Side chain swaps in a minibinder against flagellar FliJ

The target was the bacterial flagellar protein FliJ: MKRFKYSLETVLDYKTQVLDNLKTEHAAIVRNVNQKKEEIEQLKEQLNGFQYGFDCTKTQGASIESYWLYDRCIEGMEKKIDEQKVQLNLLERQEEQKKNEVVAANIDTSRYEKLKGRRFNEHQKAEMKEEEAFMEEFVIRGITVAGRMRHGGRG

The starting design was a minibinder of 73 residues: MNAHELFIAFLKAAMRGDVKEAERLLELFKAEVERMEAAVKAGKESVDTNPEALRAAKLLLQFLENQFEELKQ

This is the structural model for those sequences.
């Protein structure tokens, strides 16, 4: 167990730790993506409020200055939303890159788990063959000893 | 003054840096939103006081509160 563990277990522990760290980093990026999406939706809701006020101003015949102030609010919010969408796109690219790193690390860790399993099975089979060979010799020796006890002794 | 008039008045005050007037107008806007909410709950809807108008006014209030905080800085 100790020799078997040192040859493979240490490598697998390291790879598992790397995988876990990557998963944690990925989860943090996913939260940032979701937070930015929520911020954009909130800005879109504010834009709808400006649109409503703009439409009411047109219907009620408000001053030209009121019309222009709503228009500037709408334009400003649209630009802010576009800027936030650029930031969202950057976050989404970071999320995809980290997800790919997680996938690659997961595949790599799984390959080492399979290798460990195969080598453990090979080790166990070798031990079983040694035990079987020992038992076969023990039985043969027991038959020989029993045969001497039946026939022997005079000798 | 209705919500639209208060909104525009706040923007004008904020643009000229008049923090005291902007604060006064923000409080008036909050009071108007409360009046609109009570009217909608009581079923006393009108062209400028209905659930859609109330929703829009609440969104404008959130915006004005943020602008006022920036103005104070």
């Amino acid at each position: 167990m100790k020799r078997f563990k040192y040859s493979l277990e240490t490598v697998l522990d390291y790879k598992t730790q790397v995988l876990d760290n990557l998963k944690t980093e990925h989860a943090a990026i996913v939260r940032n993506v979701n937070q930015k999406k929520e911020e954009i939706e909130q800005l879109k809701e504010q834009l709808n409020g400006f649109q409503y006020g703009f439409d009411c101003t047109k219907t009620q015949g408000a001053s030209i200055e009121s019309y222009w102030l709503y228009d500037r609010c709408i334009e400003g919010m649209e630009k802010k939303i576009d800027e936030q969408k650029v930031q969202l796109n950057l976050l989404e690219r970071q999320e995809e890159q980290k997800k790919n790193e997680v996938v690659a690390a997961n595949i790599d860790t799984s390959r080492y788990e399979k290798l460990k399993g195969r080598r453990f099975n090979e080790h166990q089979k070798a031990e079983m063959k040694e035990e079987e060979a020992f038992m076969e010799e023990f039985v043969i020796r027991g038959i020989t000893v029993a045969g001497r006890m039946r026939h022997g002794g005079r000798g | 003054m209705n919500a639209h008039e208060l909104f525009i008045a706040f923007l004008k005050a904020a643009m000229r840096g008049d923090v005291k007037e902007a604060e006064r107008l923000l409080e008036l806007f909050k009071a108007e939103v409360e009046r609109m909410e009570a009217a909608v709950k009581a079923g006393k809807e009108s062209v400028d006081t209905n659930p859609e108008a109330l929703r829009a006014a609440k969104l404008l209030l959130q915006f004005l509160e943020n602008q006022f905080e920036e103005l104070k800085q």

The site was a helical surface of FliJ, where the aromatic residues Phe50, Tyr52 and Tyr70 were flanked by the acidic Glu45 and Glu65. The binder faced it with its first and third helices. All the structures and binding outcomes here were computed, and none was measured. Each round made one swap in the best design so far, which we will call the working design.

We began with p.Lys12His, in the binder's first helix, where the lysine lay against the target's Leu69 and formed a salt bridge with its Glu65. Against the target, the histidine form was predicted to perform worse than the starting design. It could not be placed reliably on FliJ, but a shorter, mostly uncharged side chain would probably give up the salt bridge. Lys12 stayed.

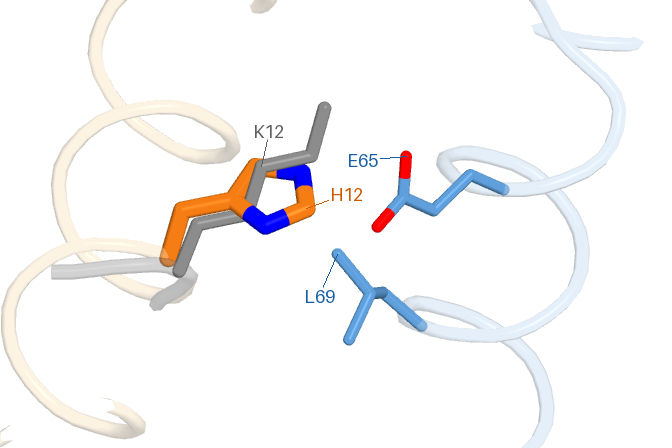
The p.Lys12His swap, with the old side chain in gray, the new one in orange, and target residues Glu65 and Leu69 in blue. Here and below, any dashes link polar atoms that lie close in one sampled model; only those that persist from model to model count as bonds in the text.

Next came p.Leu60Val, in the third helix, where the leucine rested on the target's Phe50. Predicted affinity was compromised, and the leucine was retained. The model settled on no dependable arrangement for the complex. Valine is hydrophobic too, but it may have been too short to reach the ring.

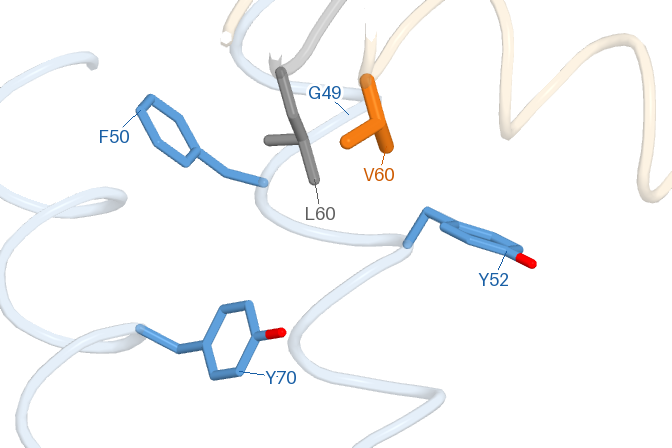
The p.Leu60Val swap beside target residues Gly49, Phe50, Tyr52 and Tyr70.

In the first helix, p.His4Asn replaced a histidine that touched the target's Gly53 and Cys56 and hydrogen bonded to its Tyr70. With this swap, the complex was expected to be more stable, and the variant became the working design. Asparagine kept the hydrogen bond without the packing, while binder Leu59 gained contact with target Gly49. Perhaps a smaller polar group let the binder settle more comfortably.

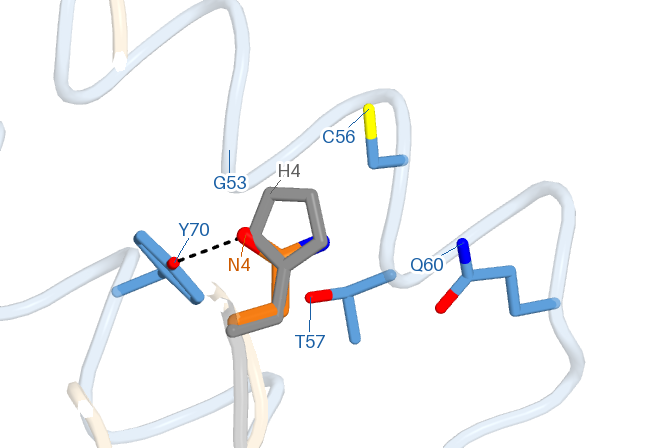
The p.His4Asn swap with target residues including Gly53, Cys56 and Tyr70.

The swap p.Thr49Val changed a binder loop residue that had no lasting contact with FliJ. The computed outcome was positive for binding, so Val49 joined Asn4 in the working design. Valine made no lasting contact either, which left the gain unexplained by the interface.

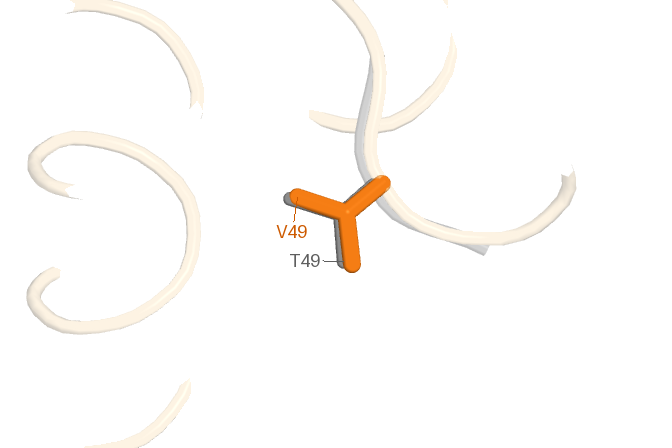
The p.Thr49Val swap, with no target residue near enough to draw.

Also in the loop, p.Val47Glu replaced a valine that did not consistently touch the target. In the predictions, this variant behaved as a binder about equivalent to the working design, and it was not carried forward. The glutamate likewise found no partner on FliJ, which may be why the added charge mattered little.

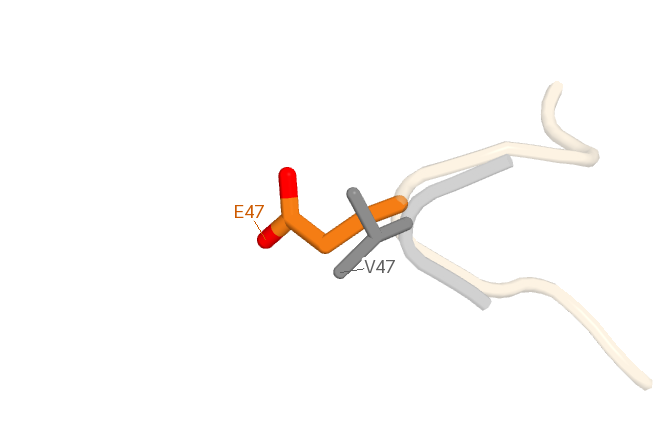
The p.Val47Glu swap, with no target residue within drawing range.

With p.Leu60Arg, we returned to the binder leucine that sat on target Phe50. This variant was predicted to leave the binder far less able to bind. Arginine touched the target's Gly49 and Phe50 and even hydrogen bonded to its Tyr70, but a backbone hydrogen bond between binder Leu59 and target Gln46 disappeared. The cost of burying a charge among aromatic rings probably outweighed the new contacts.

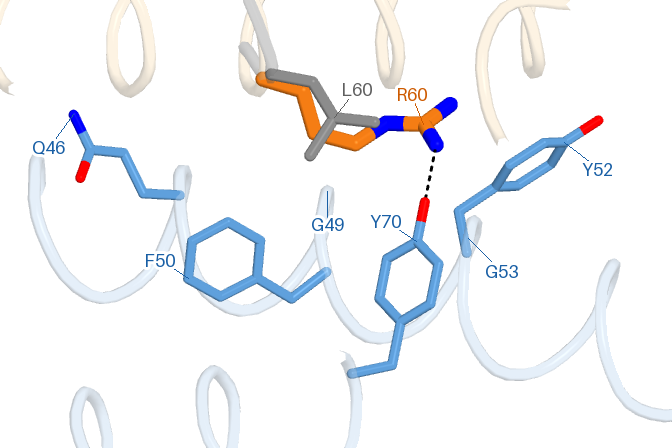
The p.Leu60Arg swap with target residues including Gln46, Gly49, Phe50 and Tyr70.

The next round, p.Met15Ala, shortened a methionine in the first helix that leaned on target Leu69. The alanine form performed worse than the working design in the model. It had no persistent contact with FliJ, suggesting that the longer side chain had supplied useful hydrophobic cover for that leucine. Met15 remained.

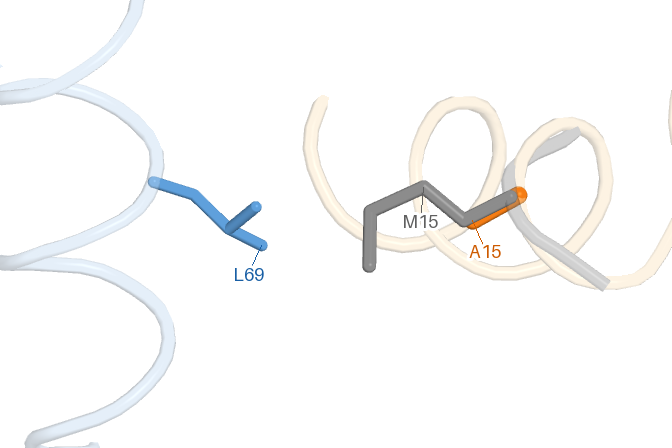
The p.Met15Ala swap beside target Leu69.

In the third helix, p.Gln62Asn altered a glutamine that only grazed target Gln46. Predicted affinity was essentially unaltered, and the working design kept its glutamine. Asparagine brushed the same residue, so an amide on a shorter arm seemed to serve about as well.

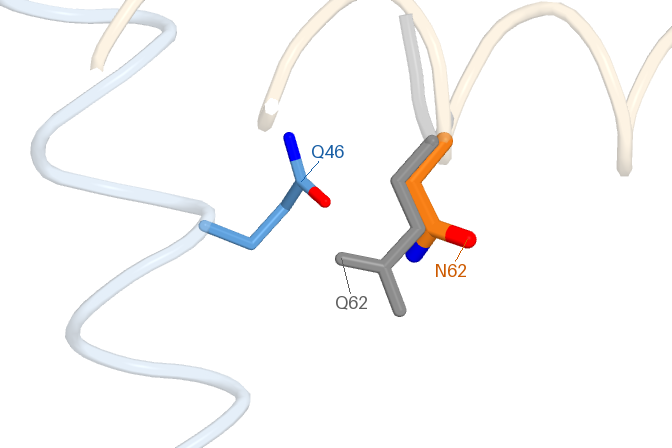
The p.Gln62Asn swap beside target Gln46.

One helical turn away, p.Leu59Tyr replaced a leucine that lay against the target's Glu45 and Gly49 and made the backbone hydrogen bond to its Gln46. With tyrosine, the complex was expected to be less stable, so the swap was set aside. The ring touched target Glu45, Asn48 and Gly49, and the binder's Leu60 and Phe63 both gained contacts. However, binder Arg55 lost its salt bridge to target Glu45. The bulky ring may have crowded out a pairing worth more than the extra packing.

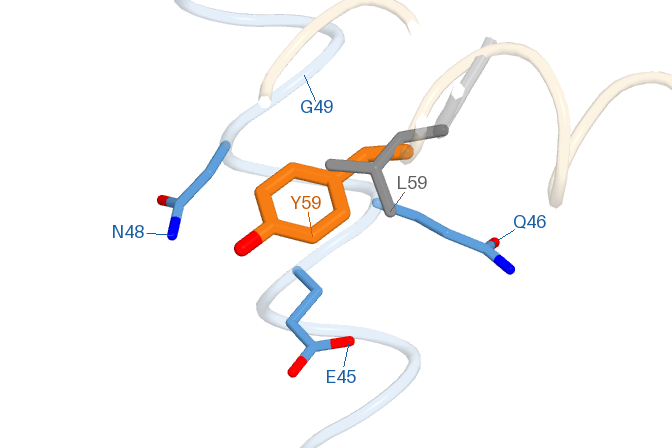
The p.Leu59Tyr swap among target residues Glu45, Gln46, Asn48 and Gly49.

Then p.Arg55Asn changed that arginine itself, the third helix's partner for target Glu45. Compared with the working design, the computed outcome was strongly negative for binding. Asparagine held no regular contact with FliJ, and new packing between binder Asn4 and target Tyr70 did not compensate. The position appeared to need arginine's reach and positive charge.

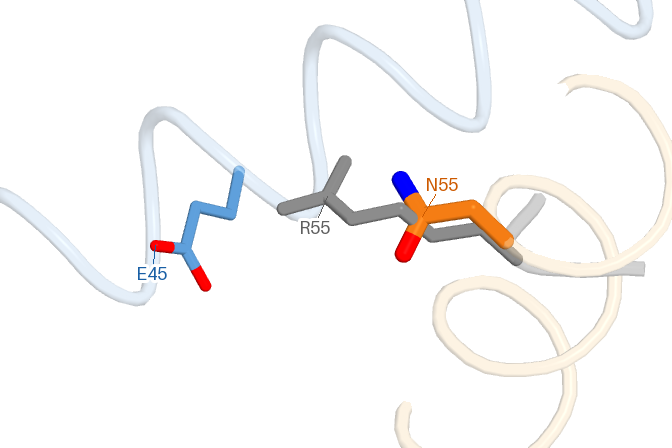
The p.Arg55Asn swap beside target Glu45.

Back in the first helix, p.Phe7Tyr added a hydroxyl to a ring that nestled among the target's Phe50, Tyr70 and Cys73. The variant was modelled as a severely compromised binder, and Phe7 stayed. Its position on FliJ was too uncertain to read contacts from, but a hydroxyl would plausibly be costly in such snug, largely nonpolar surroundings.

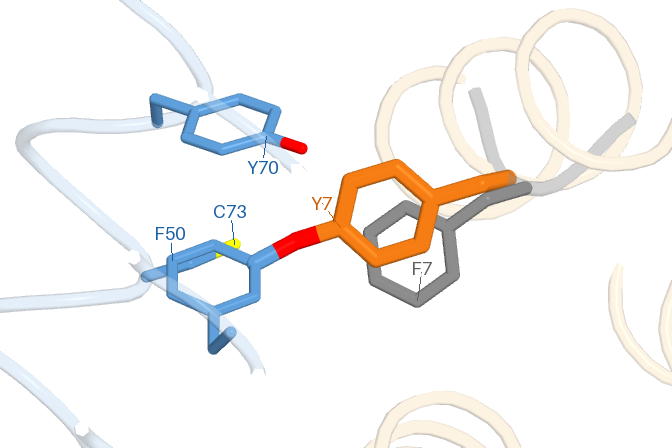
The p.Phe7Tyr swap among target residues Phe50, Tyr70 and Cys73.

The swap p.Asn4Val revisited the binder asparagine that hydrogen bonded to target Tyr70. It was predicted to leave the binder much less able to bind, and Asn4 was kept. No trustworthy placement emerged. Histidine and asparagine had both made that hydrogen bond, whereas a valine side chain cannot, so the missing polar group was a likely cause.

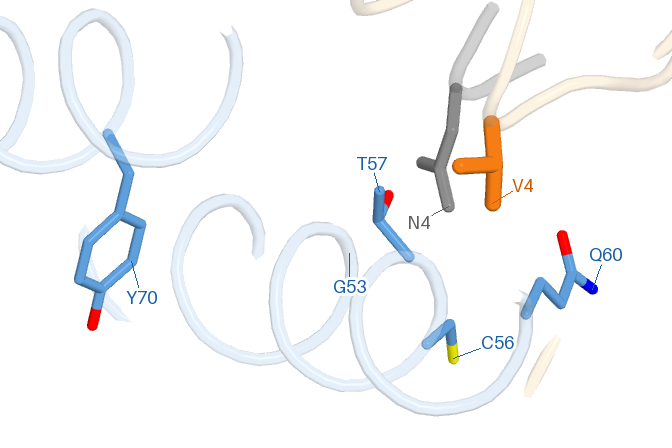
The p.Asn4Val swap with target residues including Gly53, Cys56 and Tyr70.

With p.Gln62Ser, we came back to the binder glutamine that skimmed target Gln46. Against the target, the serine form was predicted to perform far worse than the working design. Serine still made the same faint contact, so the contacts did not explain the drop. Since asparagine had been tolerated, the amide may have mattered more than the length.

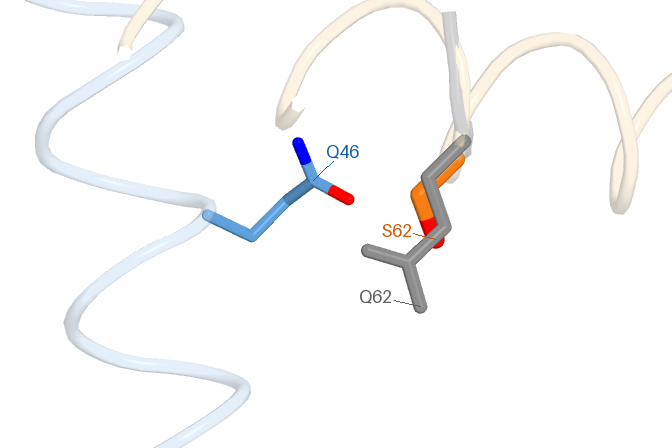
The p.Gln62Ser swap beside target Gln46.

Next, p.Leu59Gly removed the binder side chain that rested on the target's Glu45 and Gly49, at the position with the backbone hydrogen bond to its Gln46. Predicted affinity improved, and Gly59 entered the working design. Glycine made only glancing contact with target Glu45 and Gln46, and binder Lys12 stopped touching target Leu69. In exchange, binder Leu60 reached target Gly49, and binder Gln62 settled against target Gln42 and Gln46. Glycine usually destabilizes a helix, but here less bulk may have let its neighbours approach FliJ, a reading that also fitted the tyrosine result.

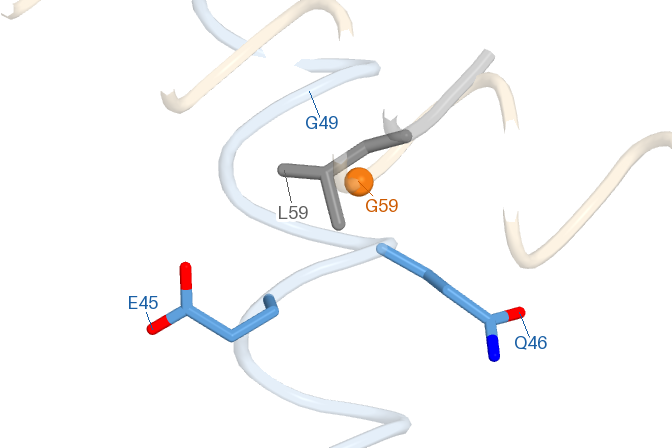
The p.Leu59Gly swap beside target residues Glu45, Gln46 and Gly49.

On this background, p.Phe7Trp enlarged the binder ring held among target Phe50, Tyr70 and Cys73. With tryptophan, the complex was expected to be far less stable, and the swap was dropped. The model could not position this variant with any certainty. The double ring was probably too large for a space that suited phenylalanine.

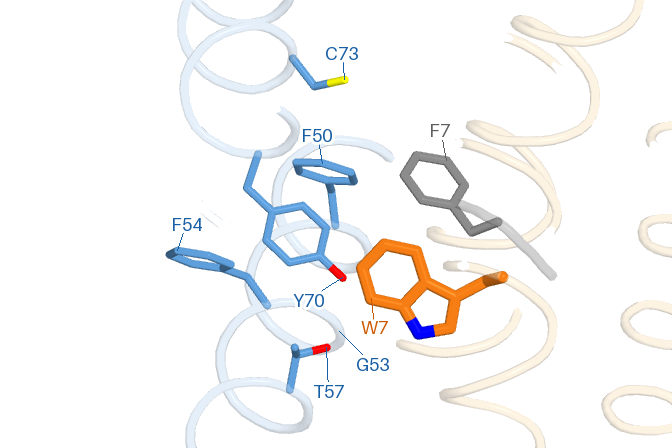
The p.Phe7Trp swap with target residues including Phe50, Phe54, Tyr70 and Cys73.

The loop swap p.Val47Glu then came up again, now that the valine lightly brushed target Tyr52. The computed outcome was roughly flat for binding, and Val47 remained. Glutamate brushed the tyrosine just as lightly, consistent with a position at the fringe of the interface.

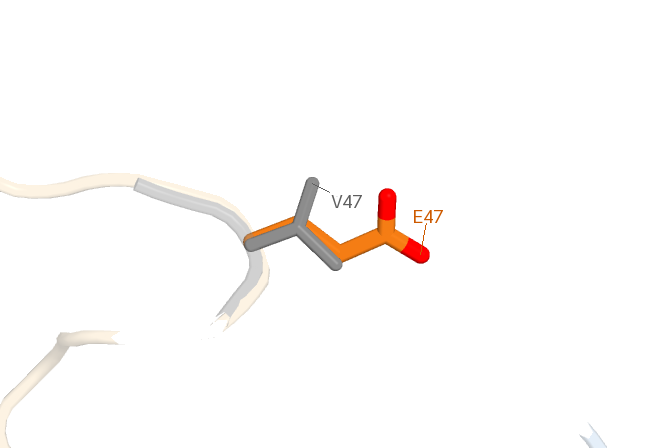
The p.Val47Glu swap, with no target residue close enough to be shown.

The swap p.Phe7Tyr was also repeated with Gly59 in place, the phenylalanine still touching target Phe50, Tyr70 and Cys73. In the predictions, the variant behaved as a much poorer binder than the working design. Tyrosine stayed against the target's Phe50 and Tyr70 but lost its Cys73, while binder Asn4 gained packing on target Tyr70. The hydroxyl may have shifted the ring in a space with little room to spare.

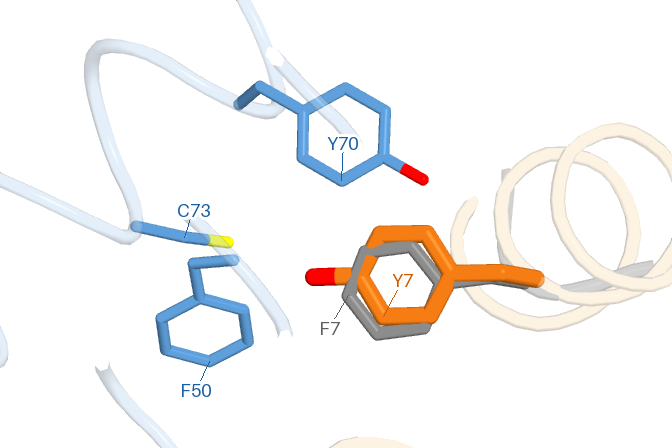
The p.Phe7Tyr swap beside target residues Phe50, Tyr70 and Cys73.

The best design overall carried p.His4Asn, p.Thr49Val and p.Leu59Gly. It ranked far above the start, and its interface was predicted with confidence.

Its sequence was: MNANELFIAFLKAAMRGDVKEAERLLELFKAEVERMEAAVKAGKESVDVNPEALRAAKGLLQFLENQFEELKQ

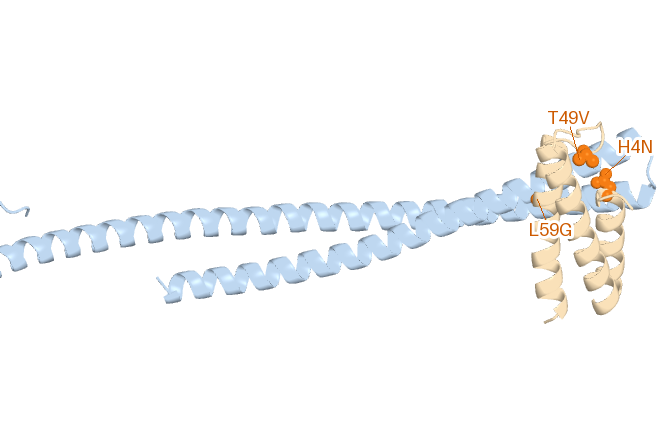
The whole final complex, with the target in pale blue, the binder in pale orange, and side chains that differ from the start as orange spheres.

So what did this target want from a binder? On the first helix, the predictions favored phenylalanine at position 7, against the target's Phe50, Tyr70 and Cys73, and a compact polar residue at position 4 to hydrogen bond with target Tyr70. They preferred lysine at 12 for target Glu65, and methionine over alanine at 15 for target Leu69.

On the third helix, they favored arginine at 55 for target Glu45, leucine at 60 for target Phe50, glycine at 59, and an amide at 62 near target Gln46. Valine was preferred at loop position 49, for no evident reason. The rest of the modelled interface was never varied: binder Ile8 lay against target Ser66, Leu69 and Tyr70, binder Glu52, Ala53 and Ala56 against target Tyr52, and binder Phe63 against target Gln46, Phe50 and Met77.

The predictions argued against a larger or more polar ring at binder position 7, valine at 4, valine or arginine at 60, a bulky ring at 59, serine at 62, and the loss of either salt bridge. They favored a closely fitted hydrophobic centre, with long, positively charged side chains meeting the target's glutamates on either side.